The target is an ASCH domain-containing protein from Microterricola.

Target sequence: MSFPTVDGLRTMELGHPGSSRTFLNDCVLNGTKRATAGLLSEYVDEGEPWEHVGERMVLVDDDTQPLGTIEITRVEETTFAEVTWEFAAAEGEGYADLAEWRSTHVEFWARSGDTVTDDTPVLCIYFDLISRGGVLHPAG

Starting binder sequence: QPSPALRRAVYRALEAIYEIIRKLYALQYRYIESNSSLSAAERQRLYREAHRNYRRLRRRFFALLRALRDAGLIDADEPQ

Predicted starting complex, target first:
Amino acid sequence: MSFPTVDGLRTMELGHPGSSRTFLNDCVLNGTKRATAGLLSEYVDEGEPWEHVGERMVLVDDDTQPLGTIEITRVEETTFAEVTWEFAAAEGEGYADLAEWRSTHVEFWARSGDTVTDDTPVLCIYFDLISRGGVLHPAG
Amino acid sequence: QPSPALRRAVYRALEAIYEIIRKLYALQYRYIESNSSLSAAERQRLYREAHRNYRRLRRRFFALLRALRDAGLIDADEPQ
């Protein structure tokens, strides 16, 4: 079992805290966002496993409130330069083209102090929303 | 050999610790976003600091999680 968990499922924490995370969560909940990207270096640094196909995860807000359950449908390791338009479109965040996706992600990762280059390993994660909302029952 | 009740208590404690780590990160972001006196450079420095602290705390948390798993105080990972 991978931690952190909500009701036995690993949590998905999109973006940076605050209004940016709220926007990204809303995109998942309205059905338009079906993918997200992570830096492989963060998984290695934390010693945490990649998401895997069929894994269910709980989408959470800044207060760890469960917003919905997603199921991972596809996981691909690539480099920043090789991220595809298929993936960028699946992120459902309104990118006009790959150049916009790339510039937005350079800025996103720079905000957290990460410098990305063409060769930077990226994990591309696709998912479906399978249920919305819910109050967690205490484990018991 | 730890009891099921003890294992559940350990899981709940870990969940609480992780929630504190997440809330600290979100509070730092809220402070930076709401502070109108910060320059763009100061905002960027504080965002990087908040993220570095969050990563440091997450790394320590997962090391603790692994240590507790190795000691048999929490269950092994779910098979896939």

Each effect comes from comparing predicted interfaces, so structures and outcomes alike are computed, not measured.

## Mutant 1: E15M

Taken alone, E15M in helix 1 is predicted to bind about as tightly as the starting binder, which remains the working design. The side chain trades packing on target Phe3 for neighbouring Pro4, apparently an even exchange.

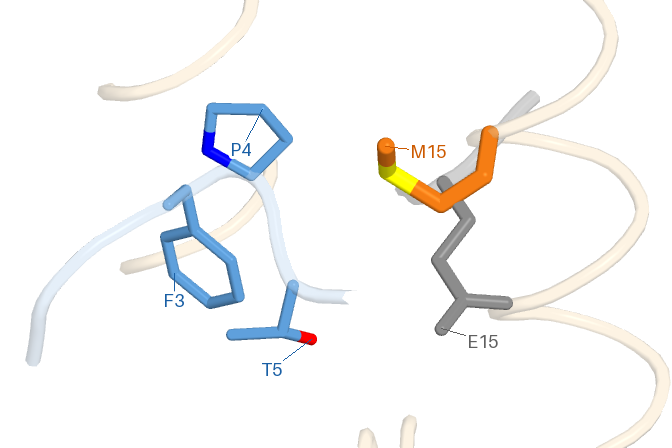
E15M beside target Phe3, Pro4 and Thr5, with the old side chain gray, the new one orange and target residues blue. Each close-up shows one of several predicted models, with close polar atoms joined by dashes; the discussion ignores those that don't recur across predictions.

## Mutant 2: H51N

In silico, H51N in helix 2 improves affinity, and it joins the working design. His51 rests against target Ser112, whereas Asn51 also touches target Arg111 and hydrogen-bonds to its backbone. The compact amide probably fits this polar backbone better than the ring does.

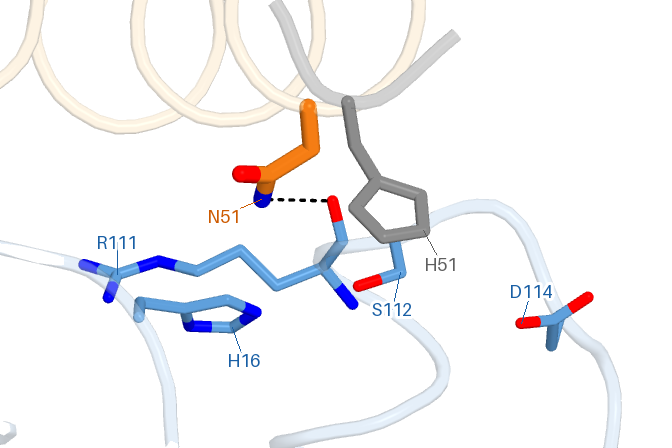
H51N near target Arg111 and Ser112.

## Mutant 3: Y11A, E19D, Y29M

This helix 1 mutant is predicted to bind far more weakly than the working design and is dropped. Ala11 loses the tyrosine's hydrogen bond to the target's Pro4 backbone, although Asp19 bonds to target Thr64 and Met29 still meets target His16 and Pro17. The binder also shifts, and no single cause is isolated.

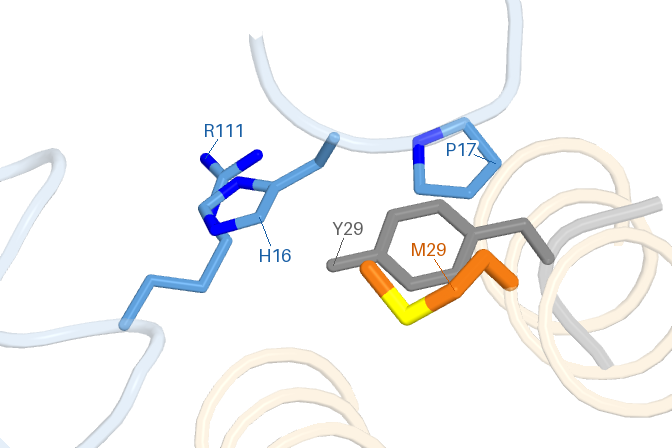
Y29M with target His16, Pro17 and Arg111.

## Mutant 4: R48A, R58M

These helix 2 mutations seem neutral for predicted binding and are not kept. Ala48 only grazes target Arg111, and Met58 gives up a salt bridge to target Glu46. A new bridge from binder Lys23 to target Asp63 may compensate.

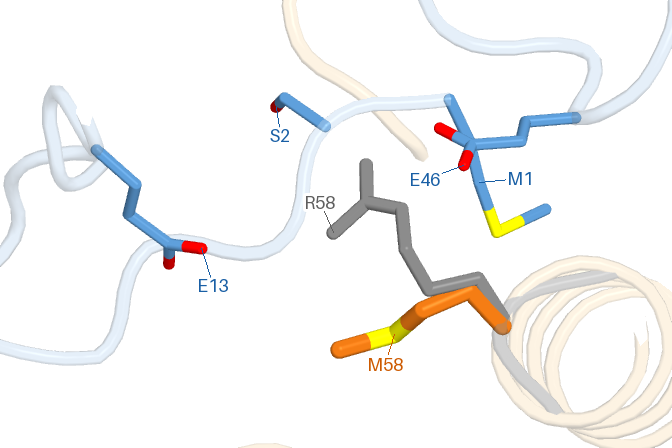
R58M near target Glu13 and Glu46.

## Mutant 5: Y11F, Y29F

Set against the working design, this pair shows inferior modelled binding and is discarded. Both rings keep their packing, but Phe11 has no hydroxyl to offer the target's Pro4 backbone. Mutant 3 loses the same bond, making it a plausible cause, though both mutants also alter Tyr29.

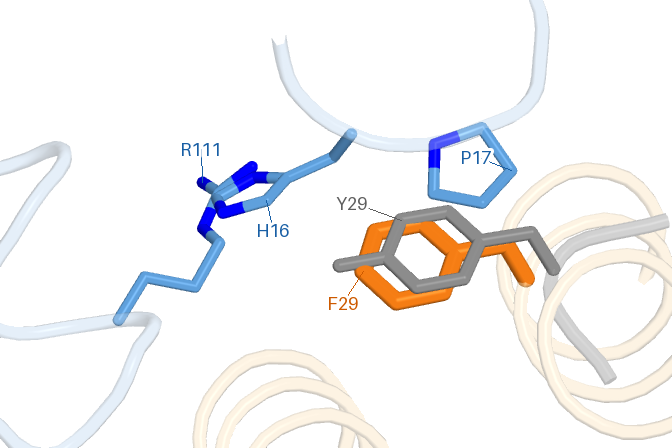
Y29F beside target His16 and Pro17.

## Mutant 6: E15N

The affinity of E15N is estimated to be close to that of the working design, so Glu15 stays. Asn15 retains contact with target Phe3 and adds a hydrogen bond to target Thr5, while binder Tyr18 loses its Phe3 contact. Together with E15M, this suggests a tolerant position.

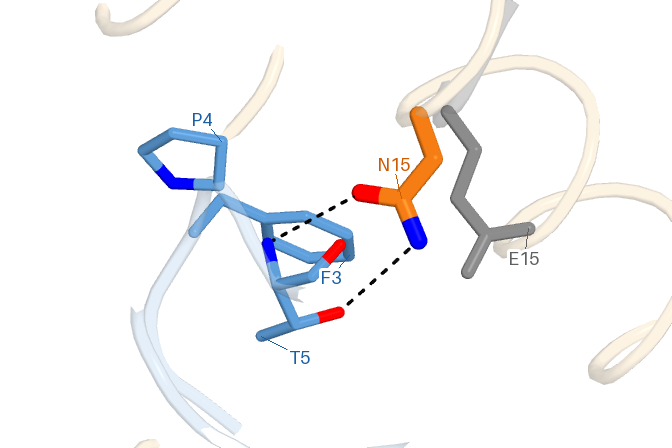
E15N with target Phe3, Pro4 and Thr5.

## Mutant 7: Y18M, Y25M, Q44R

Taken together, these mutations are expected to loosen binding and are not adopted. In helix 1, the methionines still touch target Phe3 and Pro17, but Met18 cannot reproduce the hydroxyl bond to target Glu13, a possible cost. Arg44, in helix 2, finds no lasting partner.

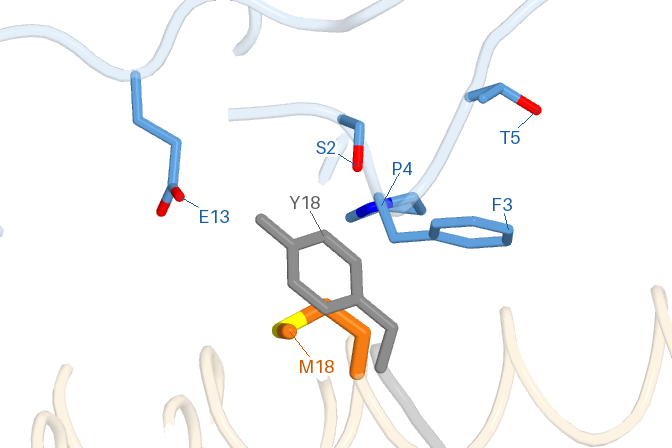
Y18M near target Phe3, Pro4 and Glu13.

## Mutant 8: R30E, Y47F, R55Y

Computed affinity declines with these mutations, and the working design stands. Position 30 in helix 1 has no stable target contact either way. In helix 2, Phe47 loses target Arg111, while Tyr55 exchanges a salt bridge to target Asp114 for contacts with target His16, Arg111 and Ser112. The binder repositions, further obscuring individual effects.

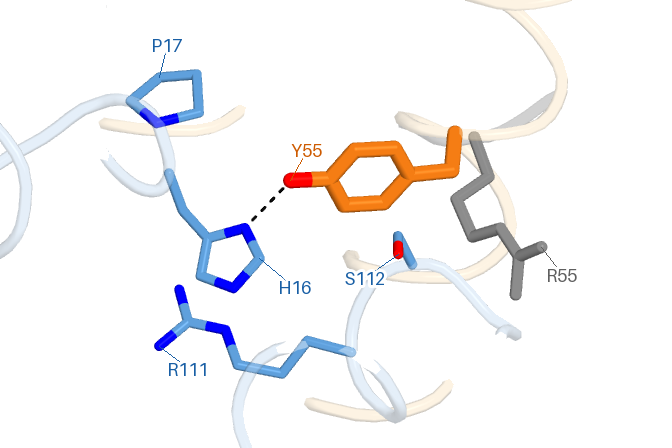
R55Y near target His16, Arg111 and Ser112, with the old binder laid onto the new pose.

## Mutant 9: R58Q, L65Q

This helix 2 mutant is predicted to bind more weakly and is set aside. Gln58 loses the bridge to target Glu46, Gln65 puts a polar amide against target Phe3, and binder Tyr18 and Tyr54 lose their bonds to target Glu13. Because mutant 4 tolerates losing that bridge, the other changes are likelier causes.

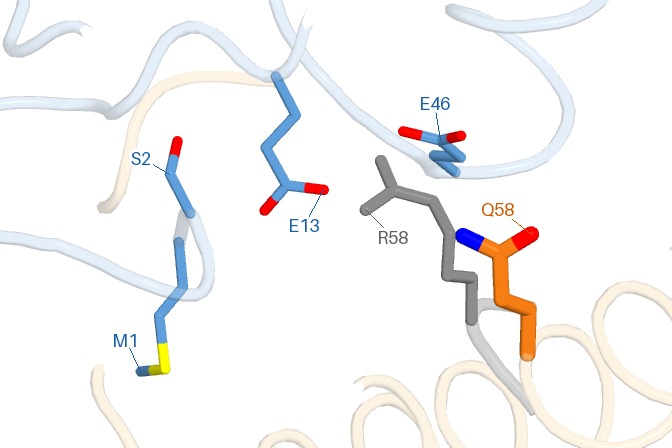
R58Q with target Glu13 and Glu46.

## Mutant 10: E15N, N51H

This combination seems to hurt predicted binding and is not retained. Asn15 stays against target Phe3, but restoring His51 removes the bond to the target's Arg111 backbone. Since E15N alone is neutral, the decline points to position 51.

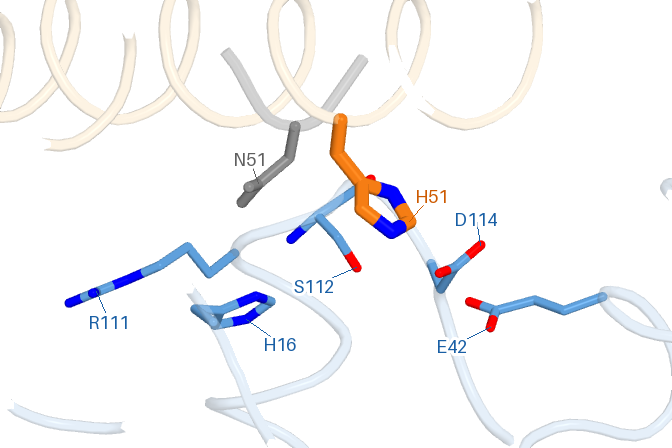
N51H beside target Arg111 and Ser112.

## Mutant 11: Y54E, F62Q, R66M

Compared with the working design, this helix 2 mutant has far inferior predicted binding and is dropped. It cannot be placed reliably on the target, so its contacts are unknown. Previously, Tyr54 bonded to target Glu13, Phe62 lay against target Phe3, Glu46 and Glu48, and Arg66 bonded to the Glu46 backbone. Charge repulsion at Glu13 and lost aromatic packing are possible explanations.

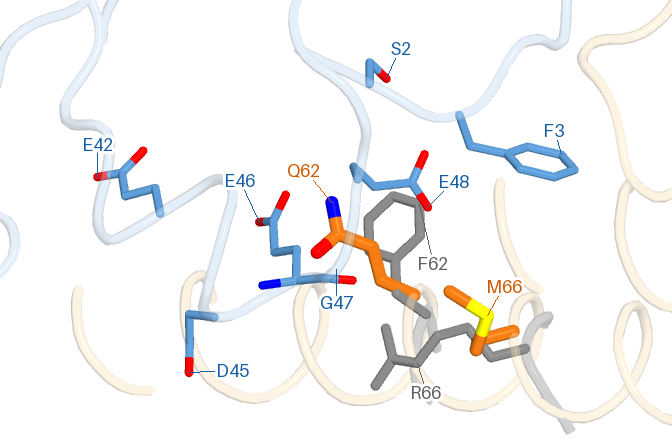
F62Q and R66M laid onto the earlier design's pose, near target Phe3, Glu46 and Glu48.

## Mutant 12: A26I, E33L, F62L

This mutant's affinity is estimated to be lower, leaving the working design unchanged. In helix 1, Ile26 adds contact with target Pro17, but nonpolar Leu33 forfeits hydrogen bonding to target Ser19. The smaller Leu62 no longer reaches target Phe3 or Glu48. Either loss could outweigh the gain.

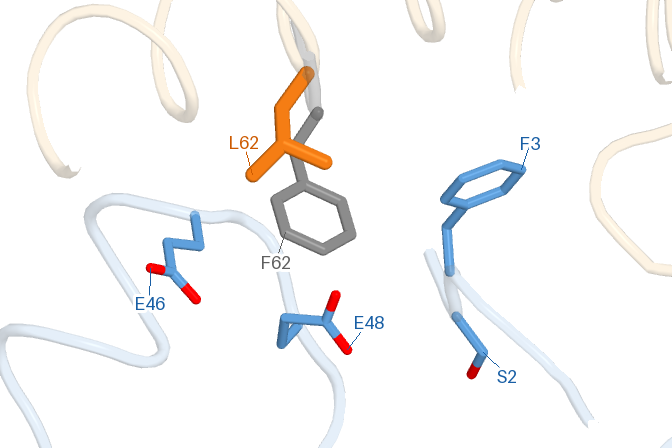
F62L with target Phe3, Glu46 and Glu48.

## Mutant 13: R48K, R59I, R66H

Taken together, these helix 2 mutations are predicted to tighten binding, and all are carried forward. Lys48 only brushes target Arg111, and Ile59 touches target Asp45 without the former salt bridge. His66 replaces a bond to the target's Glu46 backbone with bonds to its Gly47 backbone and Glu48. This fit to the loop may explain the gain, but R66H is not tested alone.

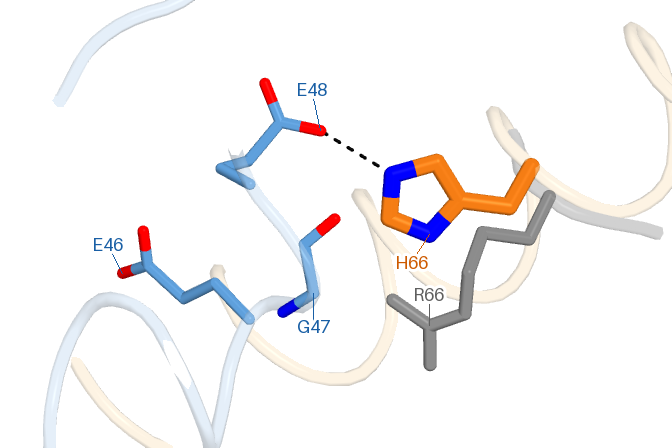
R66H beside target Glu46, Gly47 and Glu48.

## Mutant 14: E19Q, Y29R, L65Y

In silico, affinity falls sharply with these mutations, and none is kept. Each new side chain retains its predecessor's partners, so their contacts do not explain the drop. Elsewhere, binder Glu33 loses its bonds to target Ser19, which may contribute.

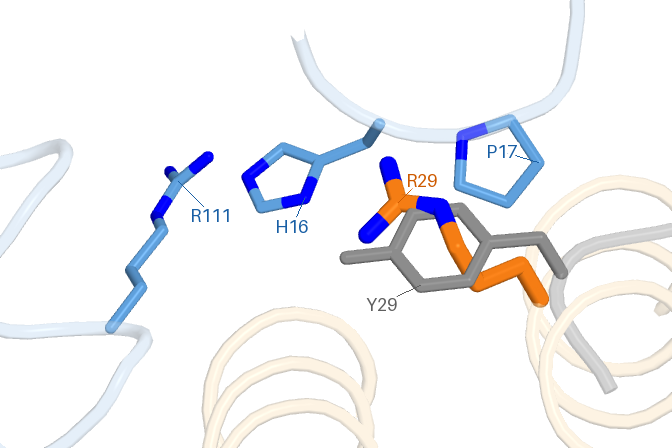
Y29R near target His16, Pro17 and Arg111.

## Mutant 15: R55K, P79G

This mutant is predicted to bind more strongly and becomes the working design. Lys55 keeps the salt bridge to target Asp114 but not that to Asp45, and Gly79, in the binder's terminal loop, just reaches target Gly8. The benefit may be indirect, as binder Tyr11, Arg58 and Arg69 gain polar contacts with target Pro4, Glu13 and Ser2, respectively. Neither mutation can be credited separately.

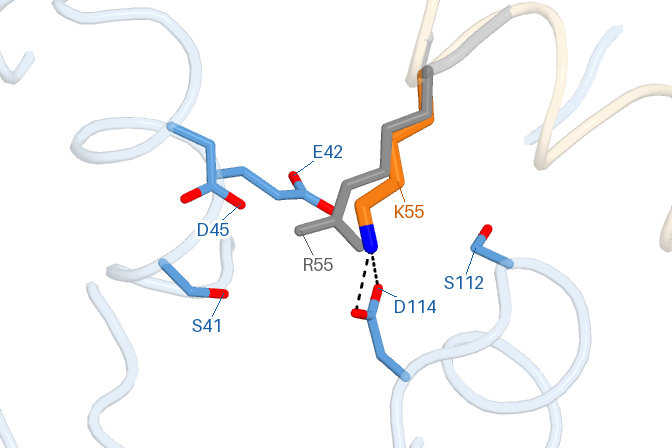
R55K with target Asp45 and Asp114.

## Mutant 16: Y25F, Y47W, A63K

These mutations seem to hurt predicted binding severely and are discarded. Phe25 adds contact with target His16, and Lys63 in helix 2 skims target Asp45, but bulky Trp47 loses target Arg111. Phe47 loses it too in mutant 8, suggesting that tyrosine fits best, though neither mutant isolates this position.

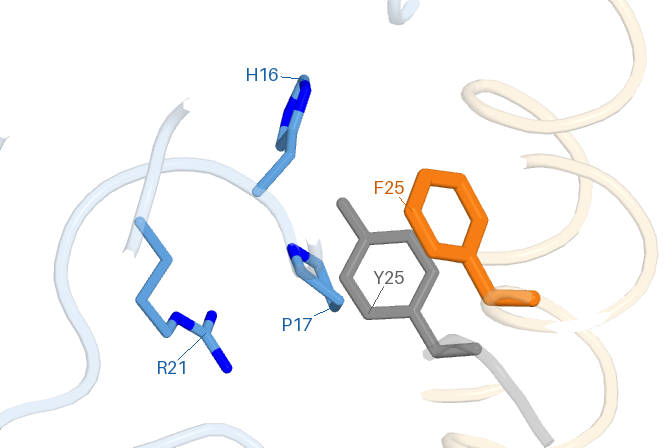
Y25F beside target His16, Pro17 and Arg21.

## Overall best design

The best design carries R48K, H51N, R55K, R59I, R66H and P79G, and is predicted to bind far better than the starting binder.

Final sequence: QPSPALRRAVYRALEAIYEIIRKLYALQYRYIESNSSLSAAERQRLYKEANRNYKRLRIRFFALLHALRDAGLIDADEGQ

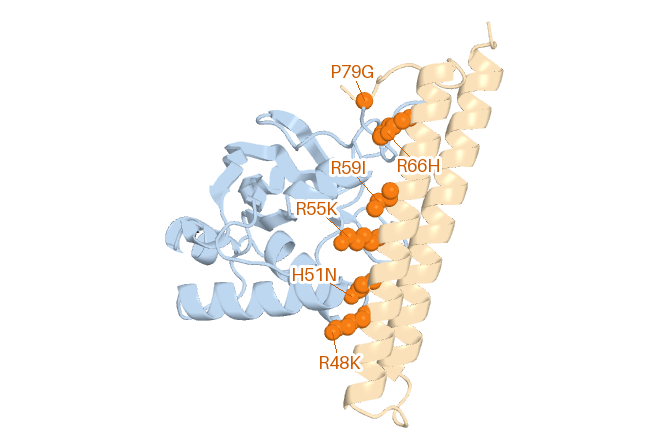
The final complex, with the target pale blue, the binder pale orange and side chains that differ from the start as orange spheres.

## What the predictions favor

The predictions favor nonpolar and aromatic packing around target Phe3, supplied by binder Tyr11, Leu14, Tyr18, Phe61, Phe62 and Leu65. Target Glu13 takes hydroxyls from binder Tyr18 and Tyr54 and positive charge from Arg22 and Arg58. Binder tyrosines 25, 29 and 47 cover target His16, Pro17 and Arg111.

The clearest single preference is a small amide at binder position 51, bonding to the target's Arg111 backbone. Combined mutations also support binder His66 at the target's Gly47–Glu48 loop, Lys55 facing target Asp114 and Glu33 facing target Ser19. Binder position 15 tolerates change, and the salt bridges to target Asp45 and Glu46 appear dispensable.

On the evidence of combined mutations only, the changes to avoid are replacing the interface tyrosines, shrinking Phe62, and placing polar side chains at binder positions 62 and 65.